# Designing a minibinder against a thioredoxin-like domain

A methionine sits on a helix of the target, a thioredoxin-like domain protein from Enterobacterales, offering a flexible, nonpolar side chain among charged neighbours. The starting design is a 79-residue minibinder.

Target sequence: MKTGFMSSLLALLVLGAANSSFALTPEKSVKEIADHLEELKPITWVAPAEKYHLVVFIDNQCSYCSDVVKHVQHYTDAGLTMSFLTVAPASIRDSVIEDMARVWCSGLPRESLRMAMEGFLPDNDSTPACQHTIVQQSELAHRVGIEVTPVMVVMQPTPVVFTGNVKPEYILNTLGK

Starting binder: MTFEELWKKAEKYKPEFKEIAKKAKNKKELRELLEKMPIYKELRPYAKRPKYLVVLFYNLVIEVISYEEDDRLFKGDDQ

Predicted structure:
């Protein structure tokens, strides 16, 4: 990184010691996600030759999200491990929580997610425990400022965020690989 | 038959899905060819809704085709 940028970042870190209780930087957002990721039980497709790990925030009524999930193998073949979490927008919150709880607790979560994005929910119950998992995912998303879907967060110390159904080649070109 | 059982039975036909996708010119033709498969006819009575099984098959096709074939068959085109 250029000296001017690193100097600006270091100055923010110094001021951040004074402001840390109220400031949420991109680096703190990635750390917040990383610290909770395993307990949030993301639905993950692992890249065979992983170059990057993306956490992708979605809901089941989002057509761009449907495109990403439908074609998730294009991302993993390109070296992008894809971990999905739900964010429930306020206007459709109860519907998204109810529906996605069925997905997360199904016997085949990855396959169920792909079908759910096409409007075909799995046949298991939307239990309160499964709904709680989705609520925790959505609360994390809101804490880090995610209000739209899909959003892809690159899990690395220098965070990069993509909004929309951005294609694998664009992601790799942006990240330099 | 549960969703898991349907998926596991259908996924055994990935080699056939790959060959059919090479022949199909667009999504409409792909659907027609998939619906003619003996396995589609076998599984159809267990699908709860008319489009359920073909969408399940589309997801399996997408797992085995090239990016160029995906663009030809699925990129915003239901023909």
């Amino acid at each position: 990184m250029k000296t001017g940028f690193m100097s600006s970042l270091l100055a923010l870190l110094v001021l951040g010691a004074a402001n840390s209780s109220f400031a949420l930087t991109p680096e703190k957002s990635v750390k917040e996600i990383a610290d909770h990721l395993e307990e949030l039980k993301p639905i993950t497709w692992v890249a065979p030759a992983e170059k990057y790990h993306l956490v992708v925030f979605i809901d089941n009524q989002c057509s761009y999200c449907s495109d990403v999930v439908k074609h998730v193998q294009h991302y993993t073949d390109a070296g992008l491990t894809m971990s999905f979490l739900t964010v429930a927008p306020a206007s459709i919150r109860d519907s998204v929580i109810e529906d996605m709880a069925r997905v997360w607790c199904s016997g085949l979560p990855r396959e169920s997610l792909r079908m759910a994005m096409e409007g075909f929910l799995p046949d298991n119950d939307s239990t309160p425990a499964c709904q709680h998992t989705i609520v925790q995912q959505s609360e994390l998303a809101h804490r880090v400022g995610i209000e739209v879907t899909p959003v892809m967060v690159v899990m690395q110390p220098t965070p990069v965020v993509f909004t929309g159904n951005v294609k694998p080649e664009y992601i790799l070109n942006t990240l330099g690989k | 038959m549960t969703f898991e059982e349907l998926w596991k039975k259908a996924e055994k036909y990935k080699p056939e899905f790959k060959e059919i996708a090479k022949k199909a010119k667009n999504k409409k033709e792909l659907r027609e060819l998939l619906e003619k498969m003996p396995i589609y006819k076998e599984l159809r009575p267990y699908a709860k809704r008319p489009k359920y099984l073909v969408v399940l098959f589309y997801n399996l096709v997408i797992e085995v085709i090239s990016y160029e074939e995906d663009d030809r068959l699925f990129k915003g085109d239901d023909q």

That methionine is the target's Met115, flanked by Glu111, Arg114 and Glu118. One nearby target loop carries Gly107 and Leu108, another runs from Phe120 to Asp123, and a separate helix presents Lys70, His71 and His74.

All structures and outcomes here are computed predictions, not measurements. Mutations are always in the binder, and each mutant is compared with the parent, the best design so far.

## The breadth of the interface

The first mutant combines Glu4→Phe, Trp7→Lys and Tyr67→His. In the parent, Glu4 hydrogen-bonds to the target's Gly107 backbone, Trp7 lies against target Glu111 and Met115, and Tyr67 touches target His74. Predicted binding is far lower, and the parent stays. No reliable bound arrangement emerges. Losing a hydrogen bond and putting charge beside methionine could both hurt, but their effects cannot be separated.

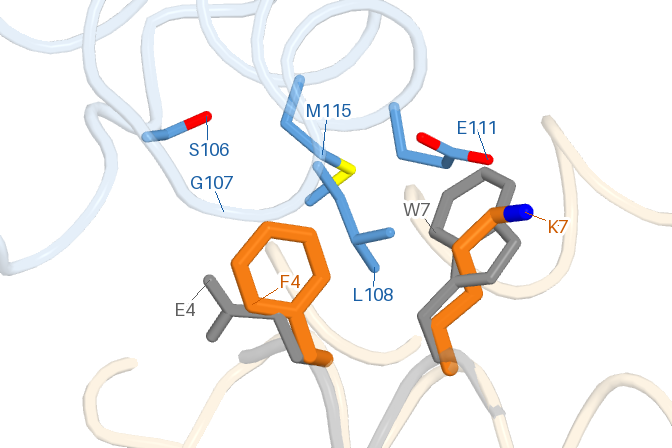
Glu4→Phe and Trp7→Lys overlaid on the parent's pose near target Gly107, Leu108 and Met115, with old side chains gray, new ones orange and target residues blue. Here and below, any dashes link polar atoms that lie close in one sampled model; a bond that most other predictions lack is treated as absent in the text.

Next come Lys48→Ile, Tyr52→Asn and Glu63→Tyr. Lys48 and Glu63 form salt bridges with target Asp123 and Arg114, respectively, while Tyr52 covers target Met115 and Phe120. The prediction marks this mutant as strongly affinity-lowering, and it is dropped. Its placement is also uncertain, perhaps because charge pairing and aromatic packing disappear together.

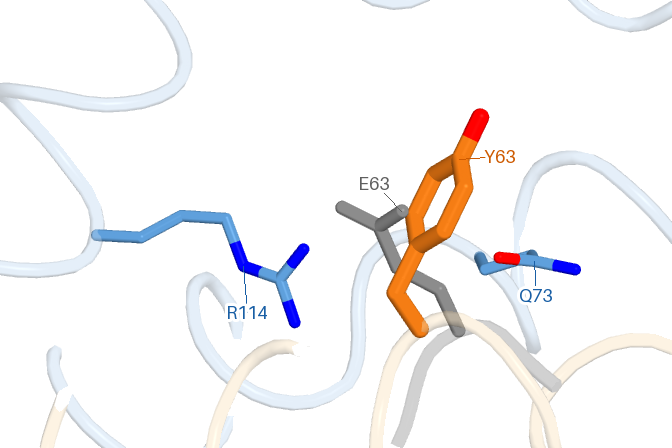
Glu63→Tyr overlaid on the parent's pose beside target Gln73 and Arg114.

## The binder's periphery and helix 4

Arg44→Glu, in helix 3, and Lys75→Gly, in a loop, replace residues with no consistent target contact. Predicted affinity improves, and both mutations carry forward. Neither new residue engages the target, and binder Asp70 loses its packing against target His71, so the contacts do not explain the gain.

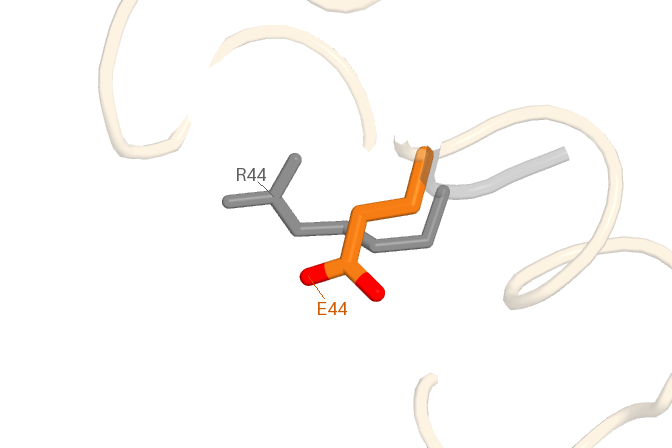
Arg44→Glu, with no target residue close enough to draw.

Ile62→Lys and Glu63→Gln alter helix 4, where Ile62 rests against target Lys70 and Glu63 pairs with target Arg114. Modelled binding is lower, so the parent remains. Lys62 gains a salt bridge to target Glu118 but sits near the like-charged Lys70. Gln63 only grazes Arg114, and binder Asn59 loses its hydrogen bond to that arginine. The new bridge apparently cannot repay these costs.

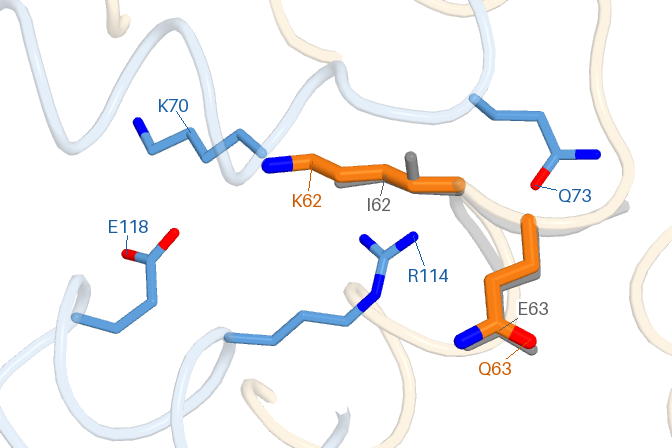
Ile62→Lys and Glu63→Gln among target Lys70, Gln73, Arg114 and Glu118.

The next mutant carries Arg49→Glu, Asn59→Leu and Tyr67→Lys. Arg49 touches target Phe120 and hydrogen-bonds to the Gly119 backbone, Asn59 bonds to target Arg114, and Tyr67 bonds to the backbone of target His74. The combination is predicted to enhance affinity and becomes the parent. Glu49 and Lys67 keep the packing without those hydrogen bonds. Leu59 nestles against target Lys70, Arg114 and Met115, although binder Val55 leaves Met115. Lysine and arginine have long hydrocarbon stems that plausibly suit leucine, but no mutant isolates its contribution.

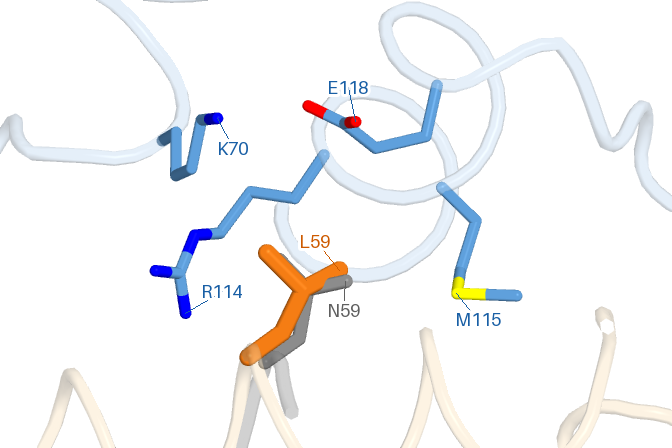
Asn59→Leu beside target Lys70, Arg114, Met115 and Glu118.

Val64→Ala, in helix 4, and Ser66→Asp, in the following loop, change positions that make no lasting contact with the target. Computed affinity improves, and both are kept. They remain off the interface, but their neighbours adjust: Ile62 packs against target His71, Glu63 packs against target Arg114, and Lys67 forms a salt bridge with target Glu169. Backbone hydrogen bonds from Leu59 and Glu63 are lost. The benefit may come from indirectly reseating this stretch.

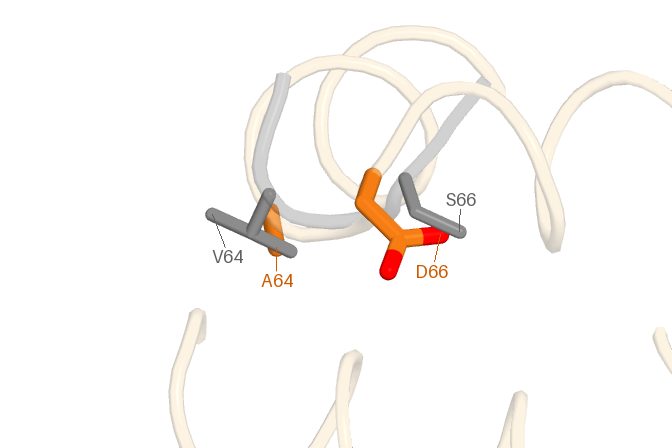
Val64→Ala and Ser66→Asp, with no target residue within drawing range.

## Around the target's Phe120 and Met115

Lys48→Arg and Glu49→Asp both preserve charge in a binder loop. Lys48 now hydrogen-bonds to the target's Leu121 backbone, and Glu49 leans on target Phe120. Predicted binding holds about steady, and the parent is retained. Arg48 keeps the hydrogen bond and adds packing on Phe120, which the shorter Asp49 hardly reaches. The changes may offset each other.

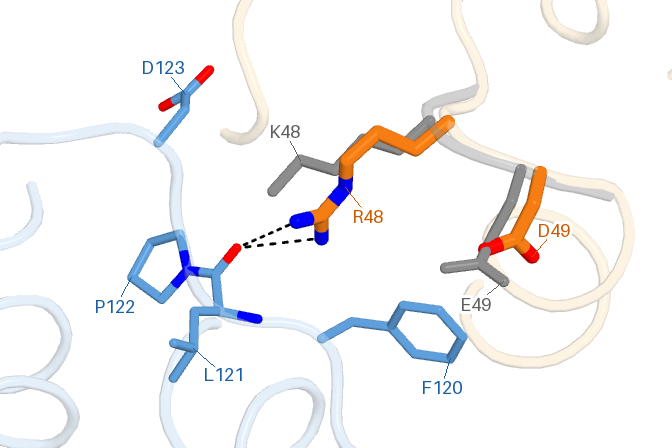
Lys48→Arg and Glu49→Asp alongside target residues Phe120 to Asp123.

Phe3→Val comes with Lys51→Tyr. Phe3, in helix 1, spans target Glu111, Ser112 and Met115, whereas Lys51 just brushes target Phe120. The modelled effect is strongly affinity-lowering, and the mutant is set aside. Val3 reaches only Met115, and Tyr51 adds little. Binder Glu11 approaches the like-charged target Glu111, and binder Lys67 loses its salt bridge. A short, branched side chain may let helix 1 settle unfavorably.

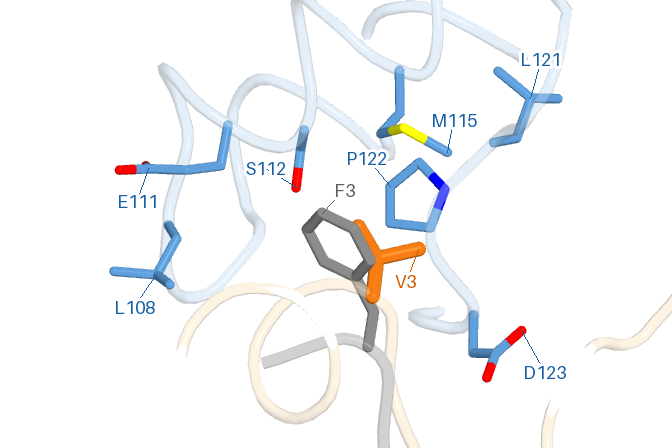
Phe3→Val near target Glu111, Ser112 and Met115.

Phe3→Met changes the same contact, together with Gln79→Glu at the binder's tail, which has no regular target partner. Predicted affinity is roughly maintained, and the parent stands. Met3 gives up target Glu111 but keeps Ser112 and Met115, and adds a backbone hydrogen bond with target Asp123. Glu79 stays clear. A long, flexible, nonpolar side chain seems able to substitute for the ring.

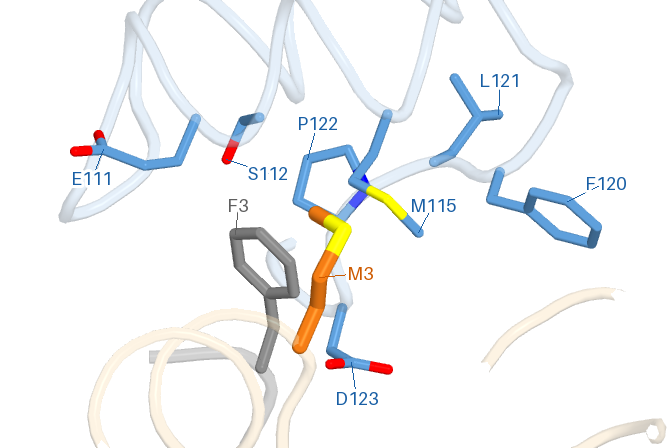
Phe3→Met near target Ser112, Met115 and Asp123.

Phe3→Trp joins Leu56→Ile and Glu63→Val. Phe3 and Leu56 both touch target Met115, while Glu63 bridges to target Arg114. Computed binding is far lower, and none of these is kept. Trp3 retains phenylalanine's partners and reaches target Pro122 and Asp123, and Ile56 still meets Met115. However, Val63 loses the salt bridge, and binder Glu11 again nears target Glu111. Either could outweigh the added contact.

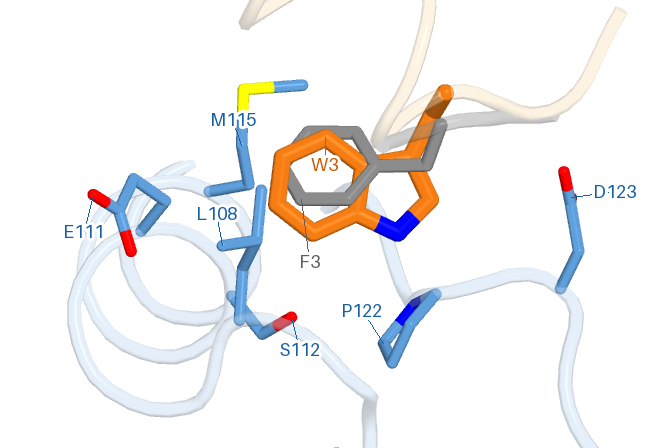
Phe3→Trp near target Glu111, Ser112, Met115, Pro122 and Asp123.

## The histidine edge and other outer contacts

Glu4→Trp and Asp70→Leu affect opposite ends of the site. Glu4 hydrogen-bonds to the target's Gly107 backbone, and binder Asp70, in helix 5, bonds to target His71 and His74. The pair is predicted to be strongly affinity-lowering and is discarded. No dependable pose is found. Neither replacement can accept hydrogen bonds as a carboxylate does, which may leave both ends poorly anchored.

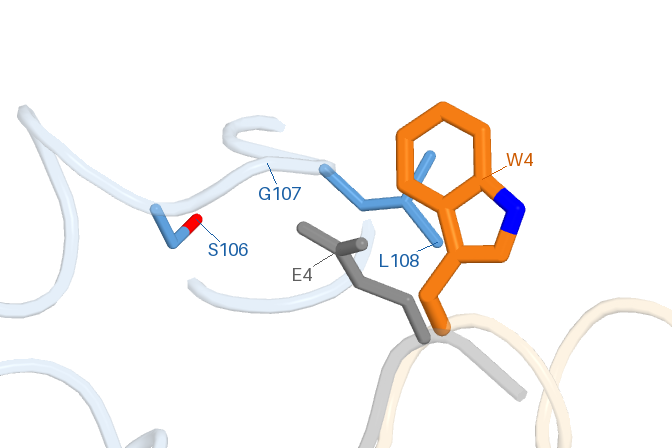
Glu4→Trp overlaid on the parent's pose beside target Ser106, Gly107 and Leu108.

Ile62→Trp and Asp70→Tyr introduce large rings. Ile62 fits against target Lys70 and His71, and binder Asp70 holds both target histidines. Modelled affinity worsens greatly, leaving the parent in place. Trp62 touches only Lys70. Tyr70 lies against both histidines but hydrogen-bonds only to His71. Binder Trp7, Leu59 and Glu63 also lose packing, suggesting that the extra bulk displaces the binder.

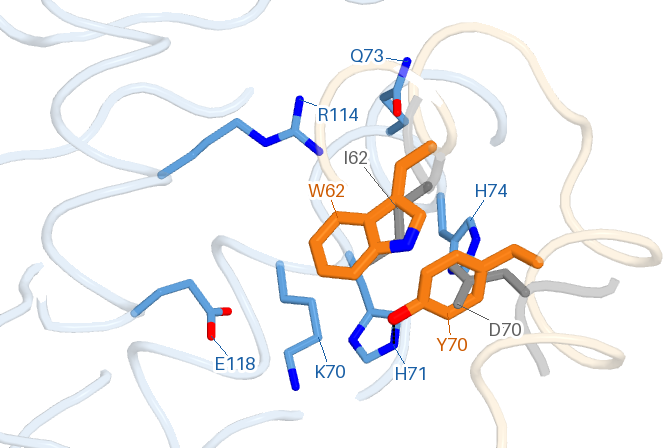
Ile62→Trp and Asp70→Tyr near target Lys70, His71 and His74.

Phe3→His and Asp70→Ser change the binder's contact with target Glu111, Ser112 and Met115, and its hydrogen bonds to the histidines. Predicted binding is much lower, and the mutant is not adopted. His3 leaves Glu111 for target Pro122 and Asp123, while binder Glu11 again approaches Glu111. Ser70 scarcely meets the histidines. Histidine may be too polar for its position, and serine too short for its own.

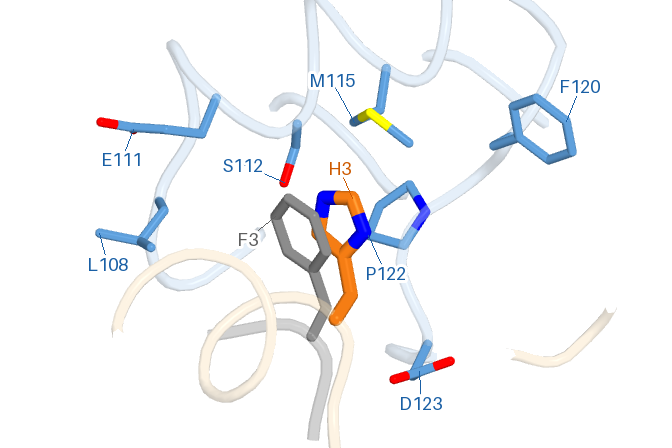
Phe3→His near target Ser112, Met115, Pro122 and Asp123.

## The flanks at target Phe120 and Glu169

Tyr52→Gln is paired with Lys67→Arg. Tyr52 covers target Met115 and Phe120, while Lys67 touches target His74 and pairs with Glu169. The mutant is predicted to be roughly affinity-preserving and does not replace the parent. Arg67 reproduces lysine's contacts. Gln52 keeps only Phe120, which binder Lys51 now also packs against. The tyrosine ring therefore seems dispensable, at least in this combination.

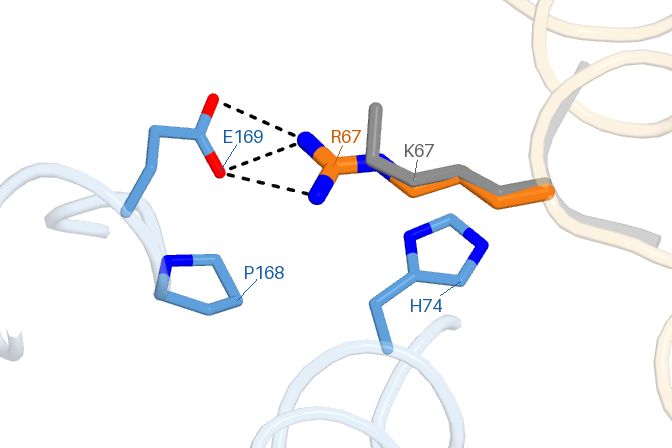
Lys67→Arg beside target His74, Pro168 and Glu169.

Glu49→Leu, Tyr52→Val and Val55→Tyr replace residues that all touch target Phe120, with Tyr52 also reaching Met115 and Val55 reaching Glu118. Computed affinity worsens sharply, and the parent is kept. Leu49 loses steady contact, Val52 retains only Phe120, and Tyr55 trades Glu118 for Met115. Binder Lys48 loses its hydrogen bond and Lys67 its salt bridge. Moving bulk along helix 4 may tilt it, though no single mutation can be blamed.

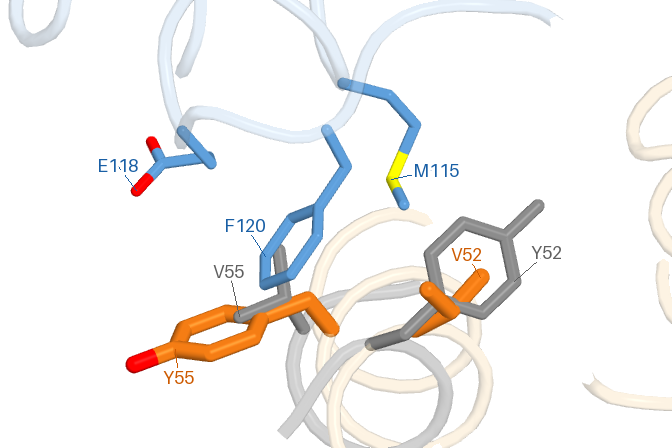
Tyr52→Val and Val55→Tyr near target Met115, Glu118 and Phe120.

## What the target favors

The best design carries Arg44→Glu, Arg49→Glu, Asn59→Leu, Val64→Ala, Ser66→Asp, Tyr67→Lys and Lys75→Gly. Its modelled interface is confident, and it is predicted to bind far better than the start.

Final binder: MTFEELWKKAEKYKPEFKEIAKKAKNKKELRELLEKMPIYKELEPYAKEPKYLVVLFYLLVIEAIDKEEDDRLFGGDDQ

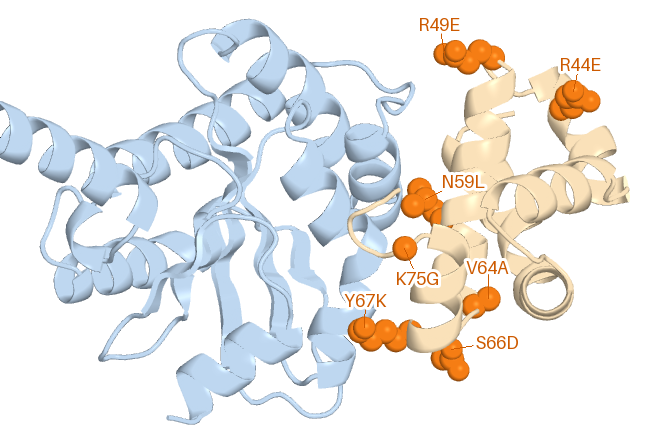
The final complex, with the target pale blue, the binder pale orange and side chains that differ from the start as orange spheres.

The predictions favor nonpolar cover for target Met115, supplied by binder Phe3, Trp7, Tyr52, Leu56 and Leu59. Position 3 suits phenylalanine or methionine, and position 52 tolerates glutamine. Binder Val55 sits against target Phe120, and Ile62 offers a modest nonpolar side chain to target Lys70 and His71.

Around this core, the predictions favor carboxylates at binder position 4 for the target's Gly107 backbone, 63 for target Arg114, and 70 for target His71 and His74. Lysine or arginine suits position 48, facing the target's Leu121 backbone, and position 67, facing target Glu169.

Because mutations were tested in groups, these preferences remain inferences. The predictions argue against removing those carboxylates, placing like charges near target Lys70 or Glu111, and crowding binder positions 55 and 62 with large rings.